Editing an antibody Fv against an ArsR/SmtB family transcription factor

Target, from an unclassified Rufibacter: MDGSFARVANGLEMAGNAVRLKILFLLSEEQGLCVCDLSDILGVSVSAVSQHLRKMKDRSLIQSMKEGQTIYYSLSPEYGEVLRPFFQIVTESELAETV

Starting Fv: VH: QVQLQESGPGLVKPSETLSLTCTVSGGFIVSGFFFWGWIRQPPGKGLEWIGSIIYNGNTNYNPSLKSRVTISVDTSKNQFSLKMNSMTAADTAVYYCARILLAGLHPGRNYGTTYLSYWGQGTLVTVSS VL: QSALTQPPSVSGAPGQRVAISCTGSSANSGGGYTFHWYQQLPRTAPKLLIYGTNRRRSGVPDRFSGSQSGTSASLVITGLQPEDEADYFCQSFDNSGGRIVFGTGTKVTVL

Structure prediction before any mutation:
């Protein structure tokens, strides 16, 4: 019981930053992205992206895999369902603004 | 994992309109990070970009095809579609839908990059009497 | 502004190195535009192999590498293997018209 509340609270705390929420969304939609990819897509410095990735990895929201000299990040499986409602809210807000 | 699947008729008569639909599953079509595109490949030949759409309805078309192409999006069904008028034998091809990731211009950058991260499996469309 | 130019074919024995060129105009690669590469196995859809000129997609072996110099890009396969026999397409973006432009394609044959 307490493990589920802790996991959801951890997800909410990390996703409560606009840059981190965008990173989490992109990692849910791609099969692995490196720091440079996220920097290019978001227009945020490599340094700032790295800091966000470190925080989220330290909290187990994301995982990394080294392939050659490149580190790829992906969303931890247990956080996909935790975060999906928030991704839904963001996409519905985008649609409402367009209308 | 995002998946794309083309659907529509495999046979079209000359002068008729091709109509194809791409269904997006495992991801969101409503996003400012992605464009949704149609690409075709005649048998034994190369790839030709037809056009692209973003969720708000804005389109961009290959100028050589623009006069007979319409791409549309249905956000409620998580789908986008291709219509191509006045089909001829030269339009016989495998038609692919794809998700296009755009990293555009930002403060401190003077470049953009655009690539096709996910493709549908393709559907052969034959134009024959 | 038309297709990016690639050699029609290249070949090599297993274990060898092959290189595929992709040549565009200044409109395609001037000002820092990047090149992408797709592998197409027989009767399958293309799949993204290299993006941003030299970044491998997750899961792509490190024997594949990409580079760019001016308006030209190159895909290199080292340690060529039988499963690398496929068609390879480069792709870039023409900002002036908002156009996706593909290369003419290169068939890689493993001898």
């Amino acid at each position: 019981m307490d493990g589920s509340f802790a996991r959801v609270a951890n997800g909410l705390e990390m996703a409560g930053n606009a840059v981190r929420l965008k990173i989490l969304f992109l990692l849910s939609e791609e099969q692995g992205l490196c720091v440079c990819d996220l920097s290019d897509i978001l227009g945020v410095s490599v340094s700032a992206v790295s800091q966000h990735l470190r925080k989220m990895k330290d909290r187990s929201l994301i995982q990394s895999m080294k392939e050659g000299q490149t580190i790829y990040y992906s969303l931890s499986p247990e956080y996909g369902e935790v975060l999906r409602p928030f991704f839904q809210i963001v996409t519905e807000s985008e649609l409402a603004e367009t209308v | 994992q995002v998946q794309l699947q083309e659907s529509g008729p495999g046979l079209v008569k000359p002068s008729e309109t091709l109509s194809l639909t791409c269904t997006v599953s495992g991801g969101f079509i409503v996003s400012g990070f992605f464009f949704w595109g149609w690409i075709r490949q005649p048998p034994g030949k190369g790839l030709e970009w037809i056009g692209s759409i973003i969720y708000n309805g804005n389109t961009n078309y290959n100028p050589s095809l623009k006069s007979r192409v319409t791409i549309s999006v249905d956000t409620s069904k998580n789908q986008f579609s291709l219509k191509m008028n006045s089909m001829t034998a030269a339009d016989t091809a495998v038609y692919y839908c794809a998700r296009i990731l755009l990293a555009g211009l930002h403060p401190g950058r003077n470049y953009g990059t655009t690539y096709l991260s996910y493709w549908g499996q393709g559907t052969l469309v034959t134009v024959s009497s | 502004q038309s297709a990016l130019t690639q050699p029609p074919s290249v070949s090599g024995a297993p274990g060898q190195r092959v290189a595929i060129s992709c040549t565009g105009s200044s409109a395609n690669s001037g000002g820092g535009y990047t090149f992408h590469w797709y592998q197409q196995l027989p009767r399958t859809a293309p799949k993204l192999l290299i993006y941003g000129t030299n970044r491998r997609r997750s899961g792509v072996p490190d024997r594949f590498s990409g580079s760019q110099s001016g308006t030209s890009a190159s895909l290199v396969i080292t340690g060529l293997q039988p499963e690398d026999e496929a068609d390879y397409f480069c792709q870039s973006f023409d900002n002036s018209g908002g156009r996706i432009v593909f290369g003419t394609g290169t068939k890689v044959t493993v001898l």

The site includes a largely hydrophobic helical surface (Phe25, Leu26, Ile41, Leu42, Phe87, Thr91), an acidic stretch (Glu29, Glu30, Asp37, Asp40) and the strand residues Met65, Glu67 and Tyr72. Binder residues are marked VH or VL, unmarked residues are the target's, and numbering is sequential along each chain. Every structure and outcome here is computed, not measured.

1. Q: Is the VH G32E variant predicted to bind more strongly than the start? A: Yes, it appears to, and it becomes the running best. In CDR-H1, VH Gly32 has no steady contact, whereas glutamate forms a salt bridge with Lys22. That pairing probably outweighs the nearby like charge of Glu94 and some losses elsewhere, including the hydrogen bond from VH Tyr55 to Glu94.

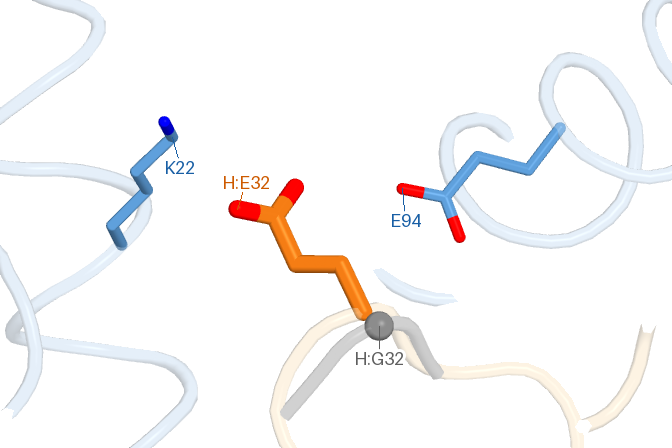
VH G32E beside Lys22 and Glu94, with the old side chain in gray, the new in orange and target residues in blue. Each close-up shows one of several predicted models, with close polar atoms joined by dashes; the text counts only contacts that most of the models share.

2. Q: Where does the variant with VH F28A, Y55E and L102I land relative to the running best? A: Below it, in the prediction. VH Phe28 in CDR-H1 nestles against Phe25, Phe87, Gln88 and Thr91; alanine reaches only Thr91. In CDR-H2, VH Glu55 gives up the tyrosine's contacts with Glu94 and Thr98, while VH Ile102 in CDR-H3 loses a marginal touch on Ile41. VH Val30 and VH Ser31 also lose contact, so reduced packing is the likely cost.

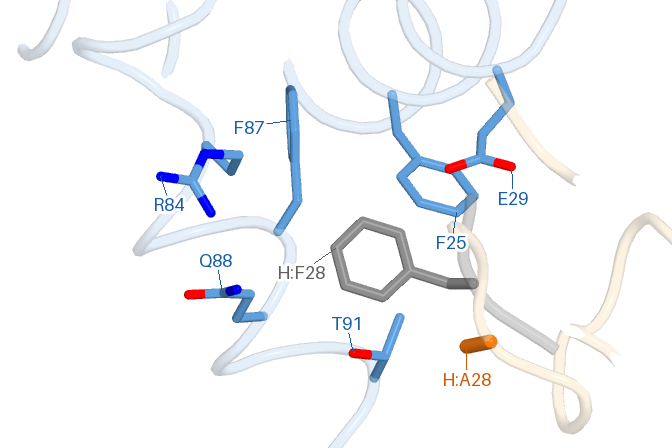
VH F28A with Phe25, Phe87, Gln88 and Thr91.

3. Q: What is the expected binding outcome of VH F28Y with N110G? A: Likely impaired relative to the running best. VH Tyr28 keeps Phe25, Phe87 and Gln88 but loses Thr91, perhaps because its hydroxyl fits this surface poorly. VH position 110 in CDR-H3 has no steady contact either way, though glycine could loosen the loop.

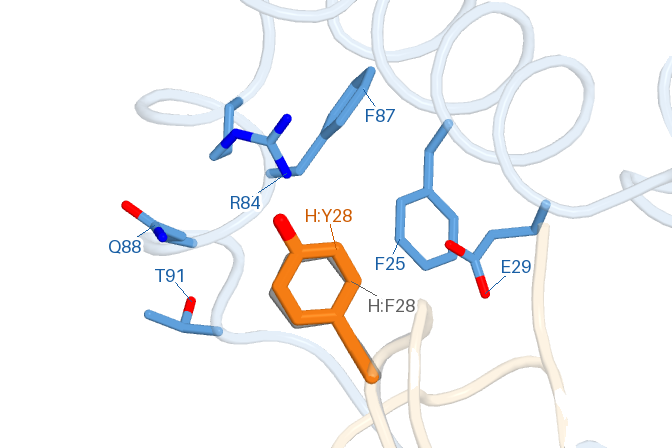
VH F28Y with Phe25, Phe87, Gln88 and Thr91.

4. Q: I'm tempted to drop VH F28K with Y55H from the panel. Would that mean missing a better binder? A: No, drop it; predicted binding declines sharply. VH Lys28 only grazes Thr91, and VH His55 keeps Thr98 but loses Glu94. A flexible, charged chain is probably a poor substitute for a ring against Phe25 and Phe87.

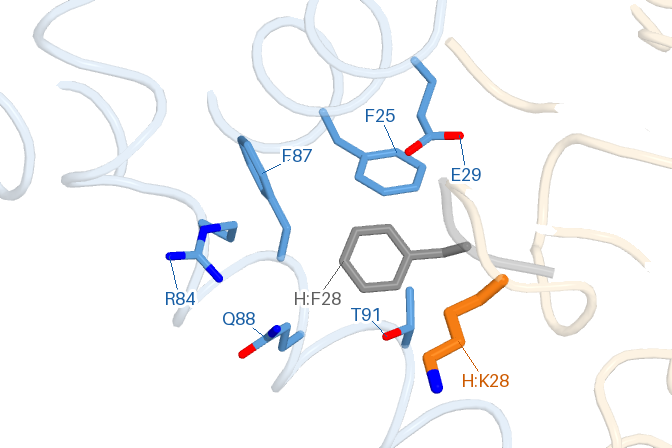
VH F28K with Phe25, Phe87 and Thr91.

5. Q: Is the variant with VH R99Q and A103V predicted to bind more strongly? A: No, it appears comparable and is not adopted. In CDR-H3, VH Gln99 replaces the arginine's salt bridges to Glu29 and Glu30 with hydrogen bonds. VH Val103 keeps the alanine's contact with Asp40 but not Ile41, and VH Phe34 gains Glu30. A neutral donor may be enough for these glutamates.

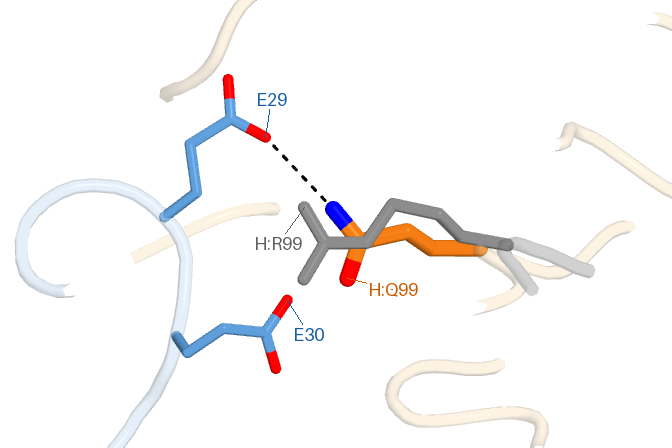
VH R99Q with Glu29 and Glu30.

6. Q: Where does VH Y55R and R99P plus VL Y51R land? A: Far below the running best, with no reliable binding pose predicted. The edits remove the VH Tyr55 contacts with Glu94 and Thr98, the VH Arg99 salt bridges, and the hydrogen bond from framework VL Tyr51 to Asp37. Proline cannot donate hydrogen bonds and may distort CDR-H3, but the blame cannot be divided.

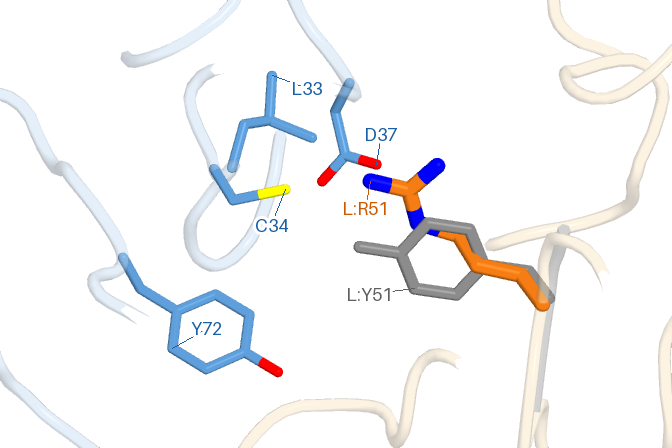
VL Y51R, laid onto the earlier design's pose, near Asp37 and Tyr72.

7. Q: What binding outcome is expected for VH E32I, F33V and G104S? A: Likely severely impaired; the complex cannot be modelled with confidence. Isoleucine cannot pair with Lys22, and valine is probably too short to replace VH Phe33, which lies against Lys22, Phe25, Leu26, Ile41 and Leu42. Whether VH Ser104 in CDR-H3 preserves the glycine's backbone hydrogen bond to Asp40 is unknown.

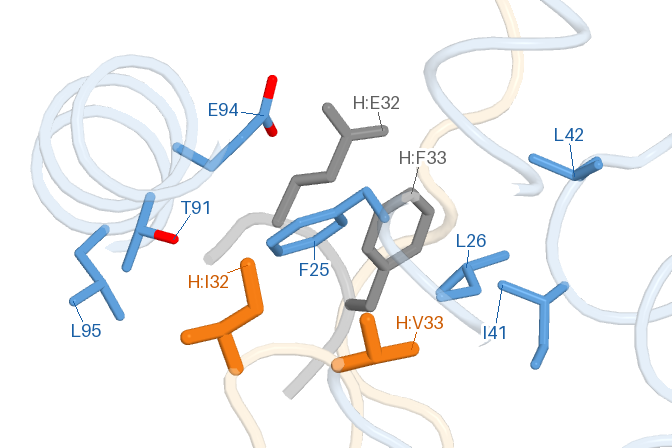
VH F33V and E32I with Phe25, Leu26, Ile41, Leu42 and Glu94.

8. Q: Would dropping VH G27K mean missing a better binder? A: No, predicted binding declines. VH Gly27 in CDR-H1 merely brushes Glu29, and lysine makes a salt bridge with it. However, neighbouring VH Phe28 loses Phe25 and Phe87, and VH Ser31 loses Phe25. The new charge pair seems to cost more in packing than it returns.

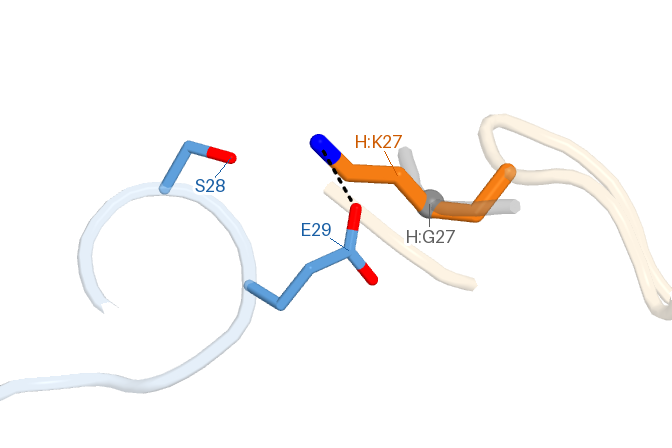
VH G27K with Ser28 and Glu29.

9. Q: Is the variant with VH F28W and G104F predicted to bind more strongly? A: No, it appears comparable, so the running best stands. VH Trp28 retains the phenylalanine's partners and adds Arg84, suggesting room for a larger ring. VH Phe104 keeps the backbone bond to Asp40. VH Ser31 and VH His106 lose Phe25 and Gly43 respectively, which may offset any gain.

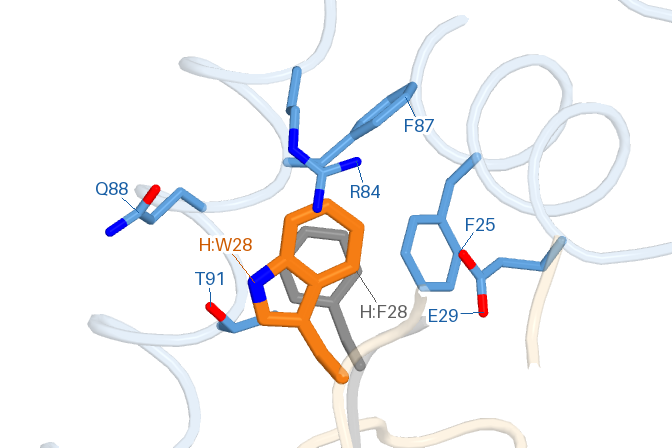
VH F28W with Phe25, Arg84, Phe87, Gln88 and Thr91.

10. Q: Where does VL R55N with S58G land? A: Below the running best, as modelled. In CDR-L2, VL Arg55 rests against Cys36 and forms salt bridges with Asp37 and Asp40; the shorter, neutral asparagine only skims the target. VL Gly58 loses the serine's hydrogen bond to Glu67 and contact with Tyr72, and the backbone bond from VL Gly59 to Glu67 goes too. Both edits plausibly loosen the light chain's hold.

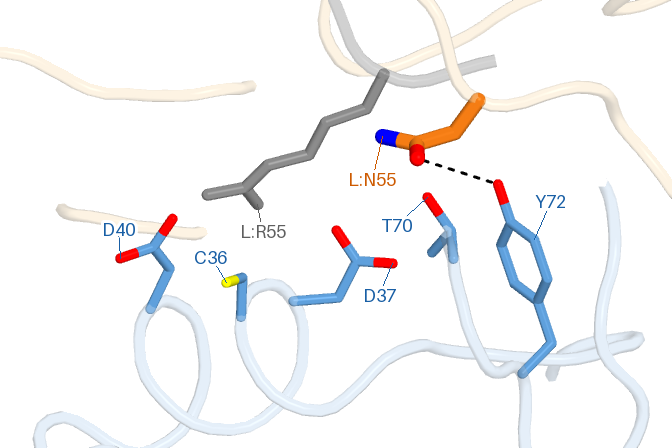
VL R55N with Cys36, Asp37, Asp40 and Tyr72.

11. Q: What binding outcome is expected for VH S31R with VL R55Y and R57I? A: Likely impaired, and the pose shifts. VH Arg31 in CDR-H1 keeps Phe25 and adds a hydrogen bond to Thr91. VL Tyr55 trades the aspartate salt bridges for Gln31, Gly32, Met65 and Tyr72, while VL Ile57 loses the arginine's hydrogen bond to Gln31. VH Phe28 slips off Phe25 and Phe87 toward Leu95. The new contacts apparently do not repay these losses.

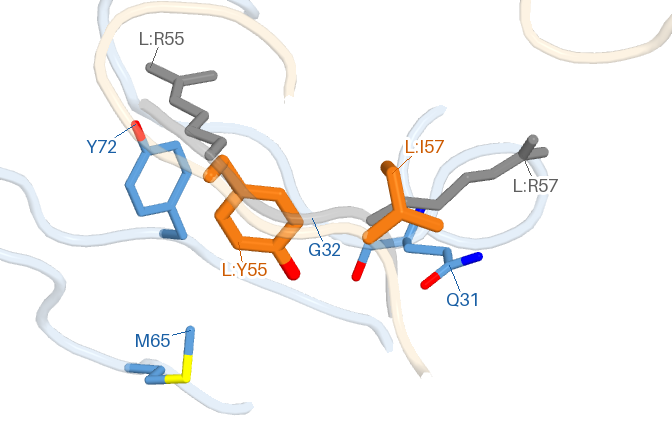
VL R55Y and R57I with Gln31, Gly32, Met65 and Tyr72, the old binder laid onto the new pose.

12. Q: I'm tempted to drop VH G26L, S31R and F34L. Would I miss a better binder? A: No, predicted binding falls steeply and no credible pose emerges. Beforehand, VH Gly26 grazes Glu29, VH Ser31 touches Phe25 and VH Phe34 leans on Glu29. Changing all three may reshape CDR-H1, though no single cause can be identified.

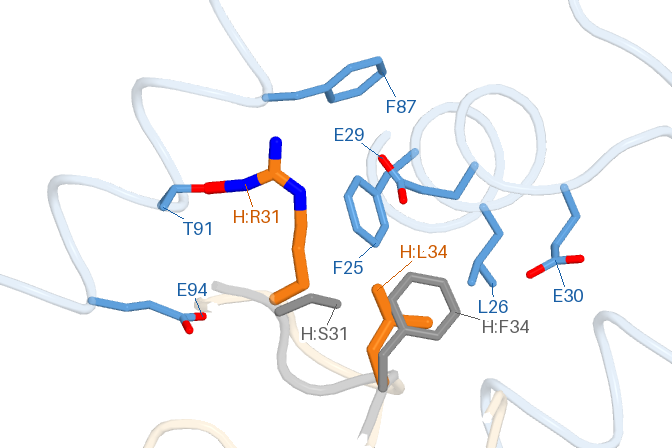
VH S31R and F34L with Phe25, Glu29 and Thr91.

13. Q: Is the variant with VH L102I and G104R predicted to bind more strongly? A: No, it appears comparable and is set aside. VH Ile102 brushes Ile41 just as leucine does. VH Arg104 adds contact with Leu42 and keeps the backbone bond to Asp40, which needs no particular side chain and may explain why bulk is tolerated here.

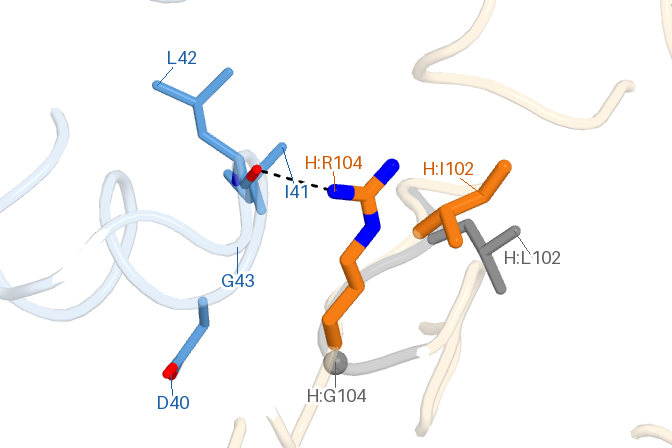
VH G104R and L102I with Asp40, Ile41 and Leu42.

14. Q: Where does VH L101N with VL S58D land? A: Far below the running best, without a dependable predicted pose. VH Leu101 in CDR-H3 sits against Glu30 and Ile41, and asparagine removes its hydrophobic surface. Aspartate puts a negative charge where VL Ser58 bonds to Glu67, inviting repulsion. Either could be responsible.

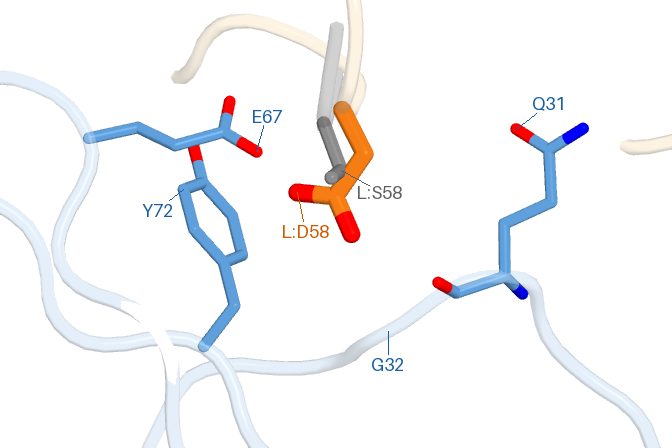
VL S58D, laid onto the earlier design's pose, near Glu67 and Tyr72.

15. Q: What binding outcome is expected for VH I54Y with L102I? A: Likely improved, and both edits carry forward. VH position 54 in CDR-H2 has no steady target contact before or after, and VH position 102 stays marginal against Ile41. The contacts do not explain the gain; an effect on loop shape is possible.

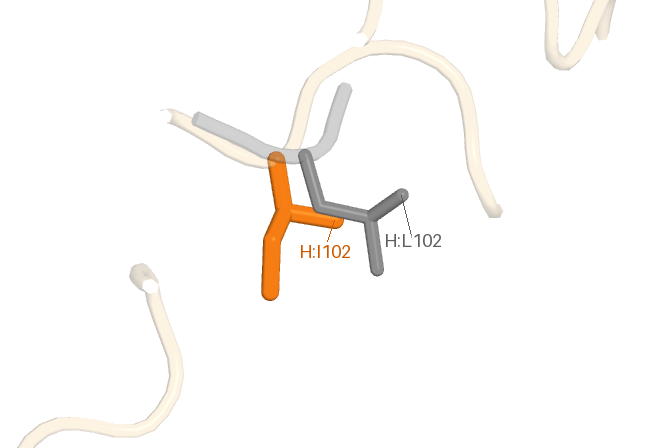
VH L102I, with no target residue close enough to draw.

16. Q: Would dropping VH F28Y, now tried alone, mean missing a better binder? A: No, predicted binding declines. In this running best VH Phe28 also reaches Arg84; tyrosine loses that contact while keeping Phe25, Phe87, Gln88 and Thr91. Since tryptophan appears tolerated in variant 9, the hydroxyl is a likelier problem than size alone.

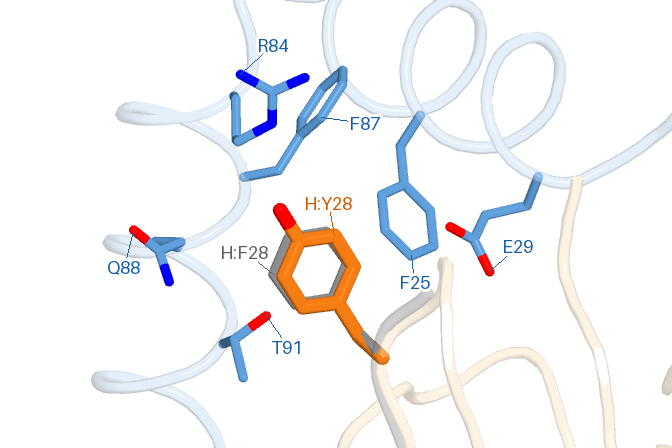
VH F28Y with Phe25, Arg84, Phe87, Gln88 and Thr91.

17. Q: Is the variant with VH S117R and VL S58F predicted to bind more strongly? A: Yes, it appears to, and it becomes the running best. VH Arg117 in CDR-H3 turns a hydrogen bond to Glu30 into a salt bridge, while VL Arg57 loses its own bridge to Glu30. VL Phe58 gives up the hydrogen bond to Glu67 but spreads across Met65, Glu67 and Tyr72, a surface that plausibly suits a ring. Neither edit is isolated.

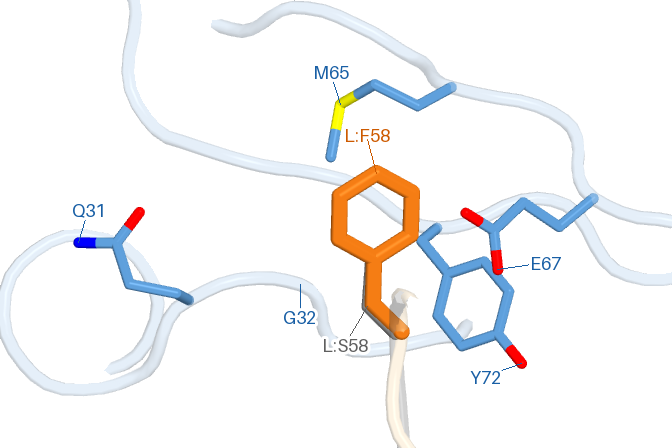
VL S58F with Met65, Glu67 and Tyr72.

18. Q: Where does the variant with VH A103V, R109A and R117S land? A: Above the running best in the prediction, and it is adopted. In CDR-H3, VH Val103 keeps Asp40 but loses Ile41, VH Ala109 gives up contact with Gly43, and VH Ser117 returns to hydrogen bonding with Glu30. VH His106 also loses Ile41 and Leu42. These losses do not explain the improvement, but they suggest that neither arginine is essential.

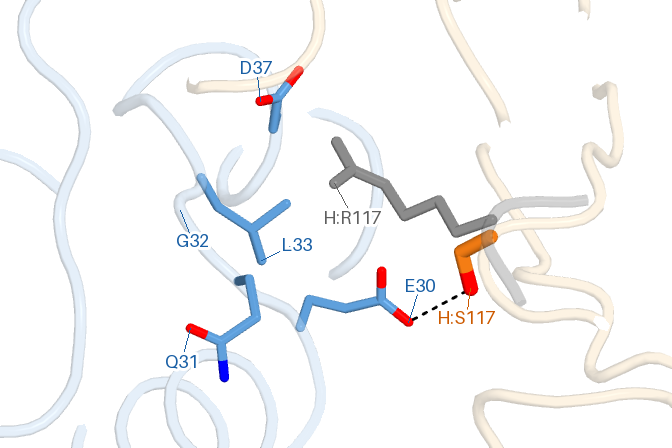
VH R117S with Glu30, Gln31 and Asp37.

Variant 18 is the overall best, carrying VH G32E, I54Y, L102I, A103V and R109A with VL S58F. It is predicted to bind far better than the start, through a confidently modelled interface.

Final Fv: VH: QVQLQESGPGLVKPSETLSLTCTVSGGFIVSEFFFWGWIRQPPGKGLEWIGSIYYNGNTNYNPSLKSRVTISVDTSKNQFSLKMNSMTAADTAVYYCARILIVGLHPGANYGTTYLSYWGQGTLVTVSS VL: QSALTQPPSVSGAPGQRVAISCTGSSANSGGGYTFHWYQQLPRTAPKLLIYGTNRRRFGVPDRFSGSQSGTSASLVITGLQPEDEADYFCQSFDNSGGRIVFGTGTKVTVL

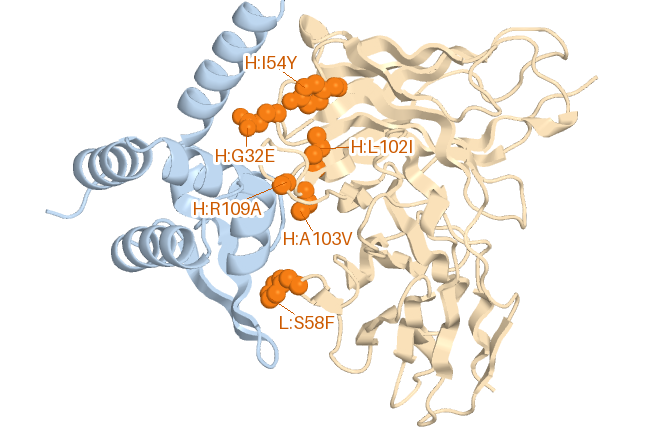
The final complex, with the target pale blue, the binder pale orange and side chains that differ from the start as orange spheres.

What does this target want from a binder? The predictions favor aromatic CDR-H1 side chains on its hydrophobic surface: VH Phe28 against Phe25, Phe87 and Thr91, and VH Phe33 against Phe25, Leu26, Ile41 and Leu42. Beside them, VH Glu32 pairs with Lys22, the only gain traced to a single edit.

Along the acidic stretch, they favor positive charges or hydrogen-bond donors: VL Arg55 and VL Tyr51 at the aspartates, and VH Arg99 (possibly glutamine) and VH Ser117 at the glutamates. Hydrophobic VH Leu101 by Ile41 and aromatic VL Phe58 over Met65 and Tyr72 also appear useful, although the evidence comes from combined edits. VH position 104 bonds through its backbone and seems permissive.

The predictions disfavor tyrosine at VH 28 and a salt bridge from VH 27 that comes at the expense of aromatic packing. Less certainly, they argue against small or charged residues at VH 28, shrinking VH Phe33, proline at VH 99, removing the charge at VL 55, and an acid at VL 58 facing Glu67.